User: What chemical problem does this site on anthrax lethal factor pose for a 69-residue minibinder?
Target: MREGKPREIDEVLSVGKDVHDKYGEDIDNLSAATLKESKSGVLGFFDGGGGIALNKRYLDSKKMDKAIDEAISDGYHPPRGKKTGLQSVAAHEYGHKLTEAAGRRHGKSLDAMADEIVKEARQTTGHRGVVKMASKISKYATVSNAEAVAEAFTDVYCNGGRAKRESIAIVNALDKRFGL
Starting binder: MTIDVEVFLYDIPPDLYIVVETFAYNDKGEMLESAKRSKRLEGRPGVEPTAEEIKAVVRAALEALLAKL

Here is the predicted structure of the unmutated complex.
């Protein structure tokens, strides 16, 4: 009883494969959600139950590309390089999943783990404070340390060696929590 | 000891964020501790926060800093 997958689902699953190959982490659920009208700009979210949900309104590769490229142009998110907008959003939510998984491995909440990771990256990069460090990555990276890790992960996933040095430092600290 | 405070306002639709970072330095200028607090003002992009809203976040960040010292 196997169904074919639309192109958009395959784009998201490719991110899941890359995460599994590097970290050994899987998403237990992948879903699409119809968000209420007051949340029409929300592209995706980590649902706290170990899953990732995507906004059905943007579950179309061209629509997501457009939405993400507008956000990138406004400085809200890191560049997506050769990745699609759906892959960029999935990477962001996988960043939250990985922070939570690191937390579980080390007996910490997601937020406490994010705090530790970002503080380590601040020291590595020589930044005085974490907010200015995160602002080099994106505007969304400044609003919490959990978001800084998710945005840094997105930057590194999408851009590799062209990622911001701040993103690379954050992802290096995250990777250490997995023995990598 | 010197205390320093940085306040940032980020307009990230559909919300506005107040983000505050506080720092404590010893007499040699070495950082002793730092803390960060933020507040999401839901549905207010481009609407300037009140002085009271800013003060509340600054107070929270200062309290977080003092708790570490």
């Amino acid at each position: 009883m196997r169904e074919g997958k639309p192109r958009e689902i395959d784009e998201v699953l490719s991110v899941g494969k890359d995460v599994h190959d590097k970290y050994g982490e899987d998403i237990d659920n992948l879903s699409a959600a119809t968000l209420k009208e007051s949340k029409s700009g929300v592209l995706g979210f980590f649902d706290g139950g170990g899953g990732i949900a995507l906004n059905k309104r943007y579950l179309d590769s061209k629509k997501m590309d457009k939405a993400i490229d507008e956000a990138i142009s406004d400085g809200y998110h890191p560049p997506r390089g050769k990745k699609t907008g759906l892959q960029s959003v999935a990477a962001h939510e996988y960043g939250h999943k990985l922070t939570e998984a690191a937390g579980r491995r080390h007996g910490k909440s997601l937020d406490a783990m994010a705090d530790e990771i970002v503080k380590e990256a601040r020291q590595t990069t020589g930044h005085r404070g974490v907010v200015k460090m995160a602002s080099k990555i994106s505007k969304y990276a400044t609003v919490s340390n959990a978001e800084a890790v998710a945005e840094a992960f997105t930057d590194v996933y999408c851009n590799g060696g062209r990622a911001k040095r701040e993103s690379i430092a954050i992802v290096n600290a995250l990777d250490k929590r997995f023995g990598l | 000891m010197t205390i320093d405070v940085e306040v940032f306002l980020y307009d990230i639709p559909p919300d506005l964020y107040i983000v505050v970072e506080t720092f404590a330095y010893n007499d040699k200028g070495e950082m002793l501790e730092s803390a960060k607090r933020s507040k999401r003002l839901e549905g207010r992009p481009g609407v300037e926060p009140t002085a009271e809203e800013i003060k509340a976040v600054v107070r929270a960040a200062l309290e977080a800093l003092l708790a570490k010292l």

Reply: The site mixes positive charges, exposed backbone and nonpolar patches, so a binder must pair polar groups while covering greasy ones. The starting binder lays a three-stranded sheet over it, with acids facing the target's Arg128 and Lys132 and hydrophobic residues around its Val131. All structures and binding changes here are computed, not measured.

User: Is E6D+F8T+Y10V+I12E an upgrade over the starting design?

Reply: No, it's a large predicted downgrade, with no reliable pose. On the binder's first strand, Glu6 pairs with the target's Arg128 and Lys132, while Phe8, Tyr10 and Ile12 cover its Val131, Lys132, Thr142, Lys139 and Tyr140. Shorter or more polar replacements probably strip that cover, though no single mutation can be blamed.

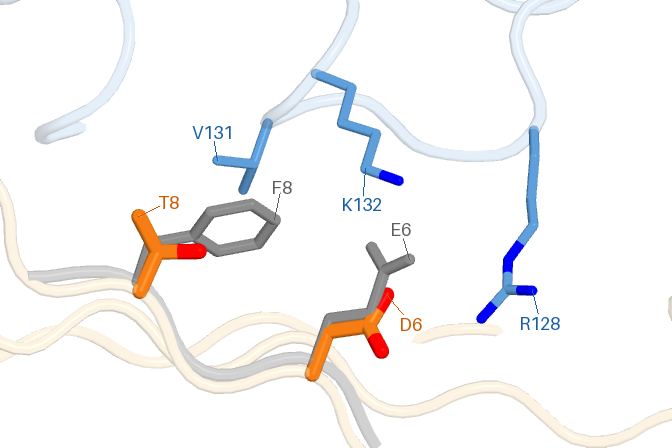
E6D and F8T overlaid on the earlier pose, with old side chains gray, new ones orange, and target Arg128, Val131 and Lys132 blue. Only one of the repeated predictions is pictured each time, with dashes for its possible hydrogen bonds; the text follows the consensus of the predictions, so the two can differ.

User: Any binding penalty from M31W?

Reply: Yes, a large predicted penalty. The binder's loop residue Met31 rests against target Arg128, and with tryptophan no dependable pose emerges. A bulky, rigid ring may not fit where the flexible chain does.

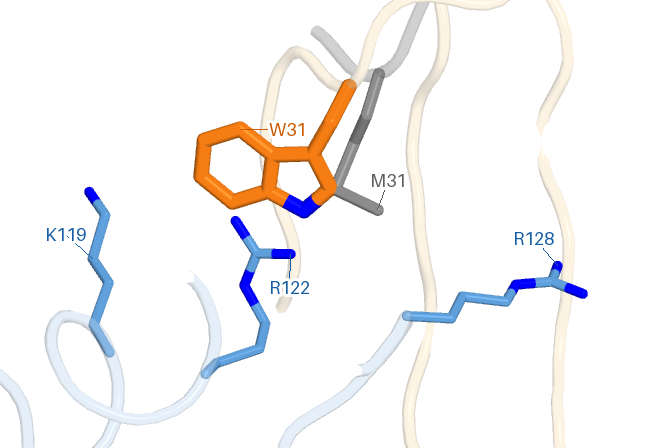
M31W beside target Lys119, Arg122 and Arg128.

User: Characterise the effect of D4E+F8A on binding.

Reply: Very unfavourable: predicted binding suffers, and the placement becomes uncertain. The binder's Asp4 forms a salt bridge with target Arg128. Glutamate keeps the charge but lengthens the reach, while alanine removes the ring covering target Val131 and Lys132. Either could be responsible.

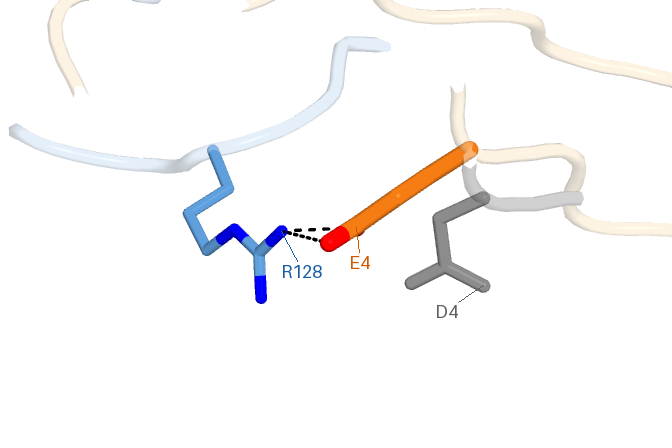
D4E beside target Arg128.

User: Can I order S38Y without worrying about losing binding?

Reply: No, binding is predicted to drop. Ser38, on the binder's third strand, hydrogen-bonds to the backbone of target Val143, which tyrosine only grazes. Its hydroxyl probably sits too far out to substitute. Binder Met31 gains contact with target Arg122, but binder Glu6 loses its bridge to Lys132.

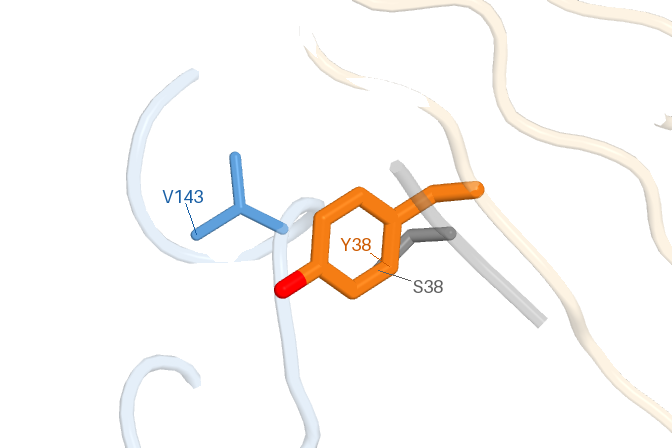
S38Y beside target Val143.

User: Does D4Y+E42F strengthen or weaken the complex?

Reply: It greatly weakens the modelled complex, leaving no trustworthy pose. Tyrosine removes the binder's Asp4 charge opposite target Arg128. That is the likelier cause, since the binder's loop residue Glu42 has no lasting target contact, but the mutations aren't separated.

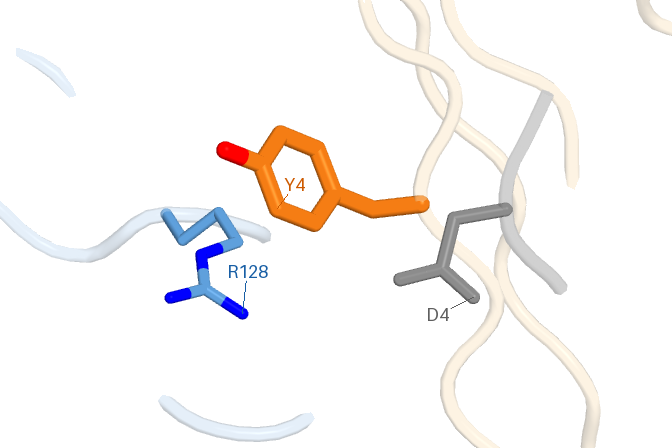
D4Y beside target Arg128.

User: Is F8Y+L16V+V19I+K36Y an upgrade over the incumbent?

Reply: No, it's a predicted sideways move, so the starting design stays. The binder's Lys36 touches target Val131 and hydrogen-bonds to Asn145 and the Thr142 backbone. Tyrosine instead meets Val130, Ser144 and Asn145, still bonding to the last. Binder Ile19 adds contact with Thr142, and Val16 stays off the interface. However, binder residues 6 and 8 let go of Lys132, and Tyr10 leaves Val131. Gains and losses may cancel.

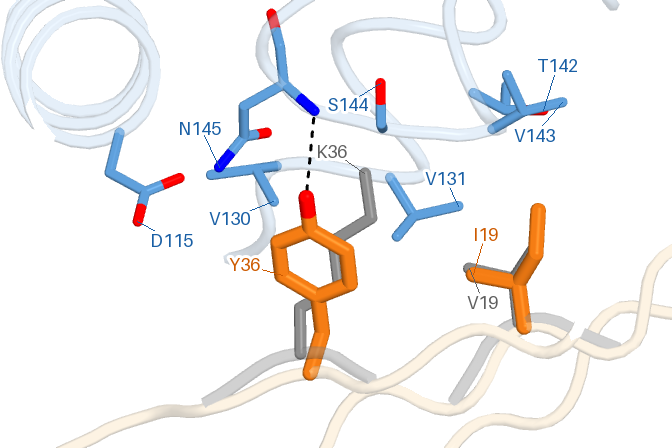
K36Y and V19I near target Val130, Val131, Thr142, Ser144 and Asn145.

User: Any binding penalty from P13G+K36L?

Reply: None; it's a predicted bonus, and this becomes the incumbent. In a binder loop, Pro13 leans on target Tyr76, whereas glycine offers it a backbone hydrogen bond. Leu36 gives up lysine's hydrogen bonds but keeps touching target Val131, plausibly suiting that nonpolar patch. Binder Ser38 now nestles against Val143, and Met31 shifts from Arg128 to Arg122. This round alone can't divide the credit.

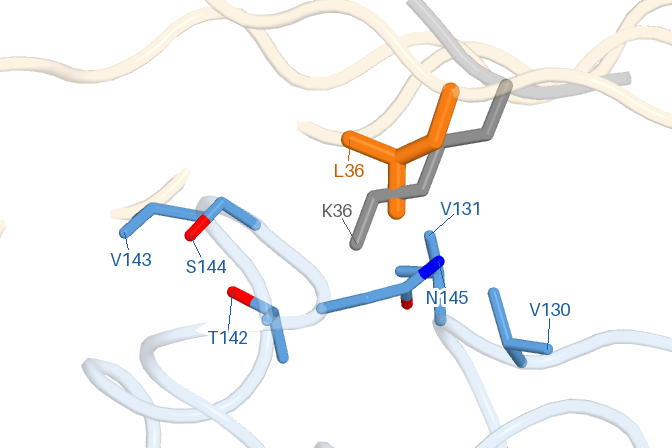
K36L near target Val131, Thr142 and Asn145.

User: Characterise the effect of S38V.

Reply: Strongly unfavourable: predicted binding suffers. Valine still touches target Val143 but cannot hydrogen-bond to its backbone. Binder Phe8 also loses Lys132 and Leu36 loses Val131, although Asp4 gains packing against Arg128. Together with the tyrosine result, this suggests the position needs a short hydrogen-bond donor.

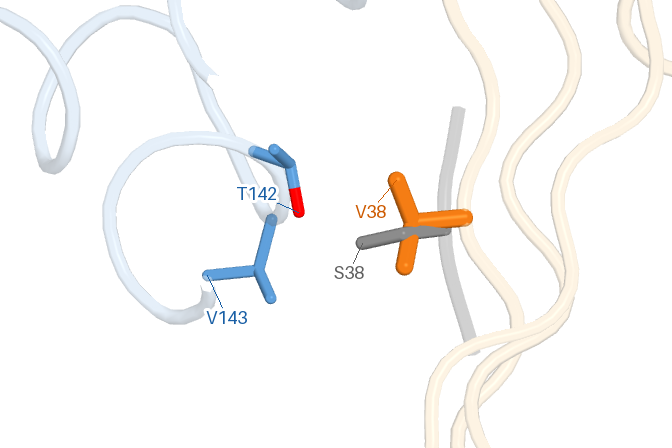
S38V beside target Thr142 and Val143.

User: Can I order P45H without worrying about losing binding?

Reply: Yes, predicted binding improves, and the mutation joins the incumbent. Neither proline nor histidine at this binder loop position keeps any contact with the target, so the contacts don't explain the gain.

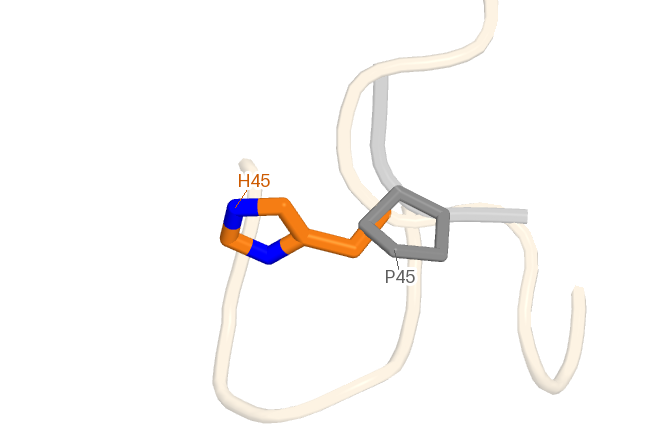
P45H, with no target residue close enough to draw.

User: Does G13P strengthen or weaken the complex?

Reply: It weakens it sharply in the prediction. The incumbent's Gly13 only brushes target Tyr76, and proline restores fuller contact. Yet binder Asp11 loses a backbone hydrogen bond to target Lys139, and Ser38 loses its packing against Val143. This reversal isolates glycine's value in the current design, probably as flexibility that lets neighbouring residues settle.

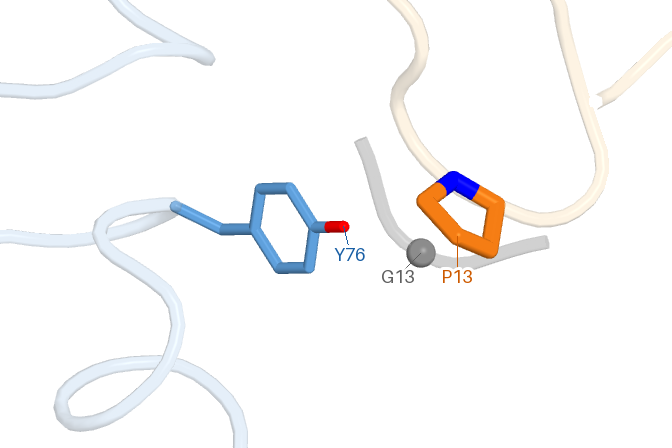
G13P beside target Tyr76.

User: Is E21Q an upgrade over the incumbent?

Reply: No, it's a steep predicted downgrade, without a credible pose. Glu21, on the binder's middle strand, lies against target Gly129, Val130 and Val131 and hydrogen-bonds to the backbone of both valines. These begin a helix, where exposed NH groups typically welcome a negative charge. Glutamine is similar in size but neutral, so the carboxylate appears essential.

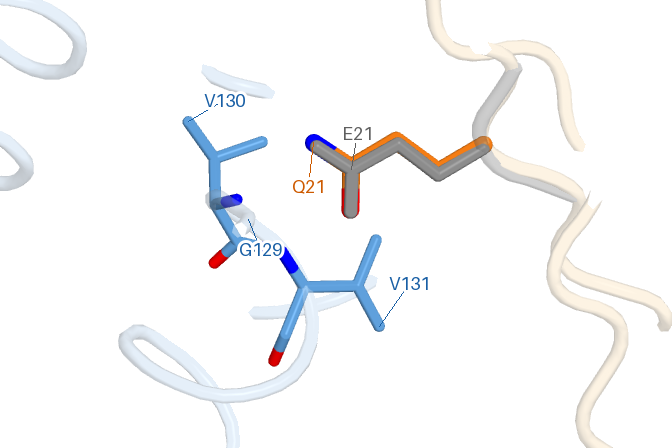
E21Q overlaid on the earlier pose, near target Gly129, Val130 and Val131.

User: Any binding penalty from T2S+M31Q+E33D+A60E?

Reply: None; the prediction is a bonus, and all four pass into the incumbent. Binder Gln31 trades methionine's contact with target Arg122 for a hydrogen bond to the Arg128 backbone. Binder Asp33 newly skims target Lys119, while positions 2 and 60 remain off the interface. The new hydrogen bond is a plausible contributor, but it isn't tested alone.

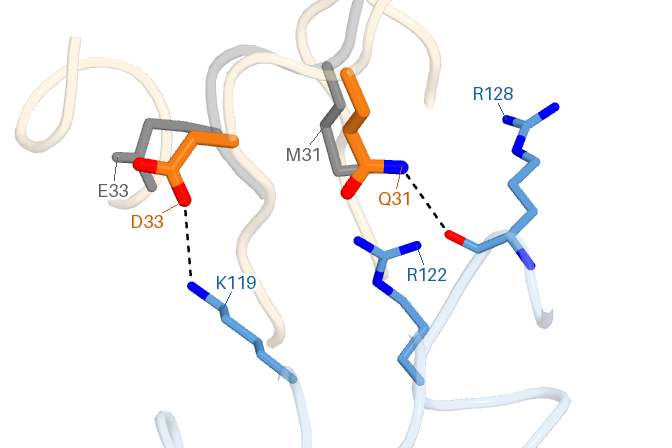
M31Q and E33D near target Lys119, Arg122 and Arg128.

User: Characterise the effect of V19M+F23Y.

Reply: Very unfavourable: computed binding suffers. On the binder's middle strand, Met19 keeps valine's contact with target Val131 and adds Thr142, while Tyr23 meets Arg128 and Gly129 as phenylalanine does. Binder Ile12 gains Val143, but it and Asp11 lose Lys139, and Phe8 loses Lys132. The added bulk may displace the first strand, though either mutation could be responsible.

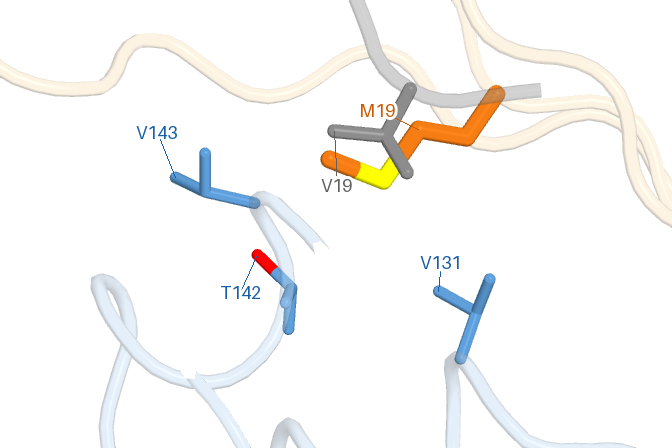
V19M near target Val131, Thr142 and Val143.

User: Can I order V19T+E21M+F23W+L36V without worrying about losing binding?

Reply: No, predicted binding drops steeply, and no convincing pose remains. Methionine cannot reproduce binder Glu21's hydrogen bonds to the target backbone, which may be enough, given E21Q. The other mutations alter the cover over target Val131 and enlarge the ring against Arg128 and Gly129.

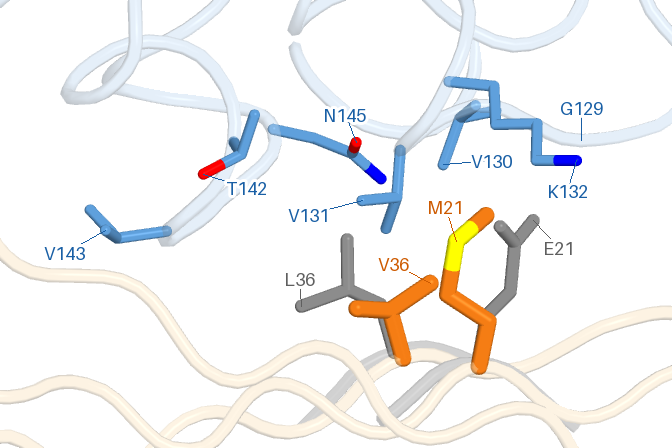
E21M and L36V overlaid on the earlier pose, near target Gly129, Val130, Val131 and Thr142.

User: Does E6T+I12F+E21H+F23Y strengthen or weaken the complex?

Reply: It severely weakens the predicted complex, whose arrangement becomes uncertain. The binder loses both the Glu6 charge facing target Arg128 and the Glu21 carboxylate, probably the main damage. Phenylalanine may also crowd the spot that binder Ile12 fills among target Tyr76, Lys139 and Tyr140. Tyr23's share is unknown.

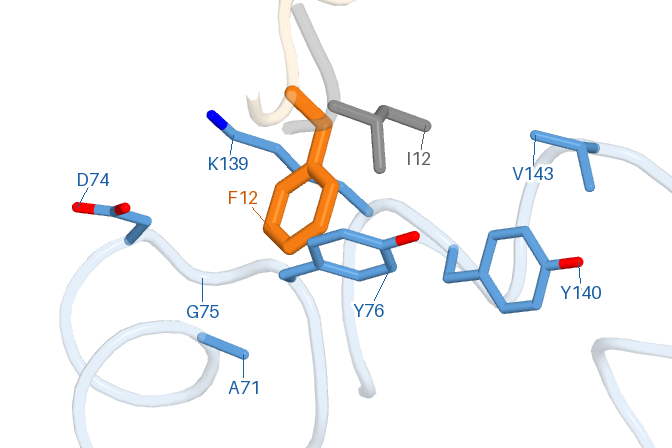
I12F overlaid on the earlier pose, near target Tyr76, Lys139 and Tyr140.

User: Is E21K+F23W+Q31R+L36N an upgrade over the incumbent?

Reply: No, it's a major predicted downgrade, with no dependable pose. Lysine reverses the binder's charge at the start of the target helix, and arginine replaces Gln31's backbone-bonding amide near target Arg128, so repulsion is plausible. Binder Trp23 adds bulk, and Asn36 makes the partner of target Val131 polar. Their separate effects are unresolved.

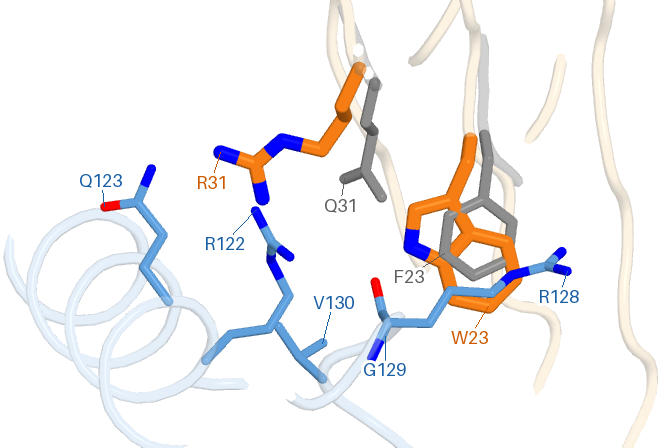
Q31R and F23W overlaid on the earlier pose, near target Arg122, Arg128 and Gly129.

User: Which design comes out best overall?

Reply: The one carrying T2S+P13G+M31Q+E33D+K36L+P45H+A60E. Its predicted binding is far better than the starting design's, and its interface is modelled with confidence.
Final binder: MSIDVEVFLYDIGPDLYIVVETFAYNDKGEQLDSALRSKRLEGRHGVEPTAEEIKAVVREALEALLAKL

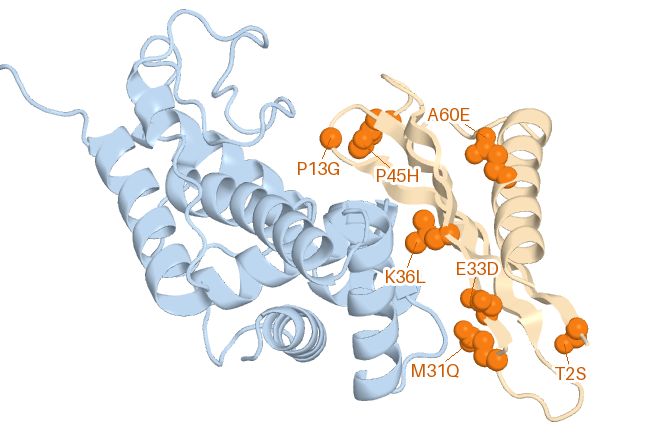
The final complex, with the target pale blue, the binder pale orange and the changed side chains as orange spheres.

User: What does this target want from a binder?

Reply: Single mutations give the firmest lessons. The predictions favour binder Glu21 against the backbone of target Val130 and Val131, a small hydroxyl at binder position 38 for the Val143 backbone, and glycine at binder position 13. They also favour binder His45, for unexplained reasons.

With less direct support, they favour surrounding target Arg128 with the binder's acidic Asp4 and Glu6, aromatic Phe23, and hydrogen-bonding Tyr25 and Gln31. Nonpolar binder residues Phe8, Val19 and Leu36 cover target Val131, while binder Tyr10, Ile12 and Tyr17 cover the stretch from Lys139 to Val143.

The predictions argue against neutralising binder Glu21, restoring Pro13, putting tryptophan at 31, or replacing Ser38 with something bulky or nonpolar. Combinations that remove the binder's acids facing Arg128 or shrink its Phe8 also fare badly.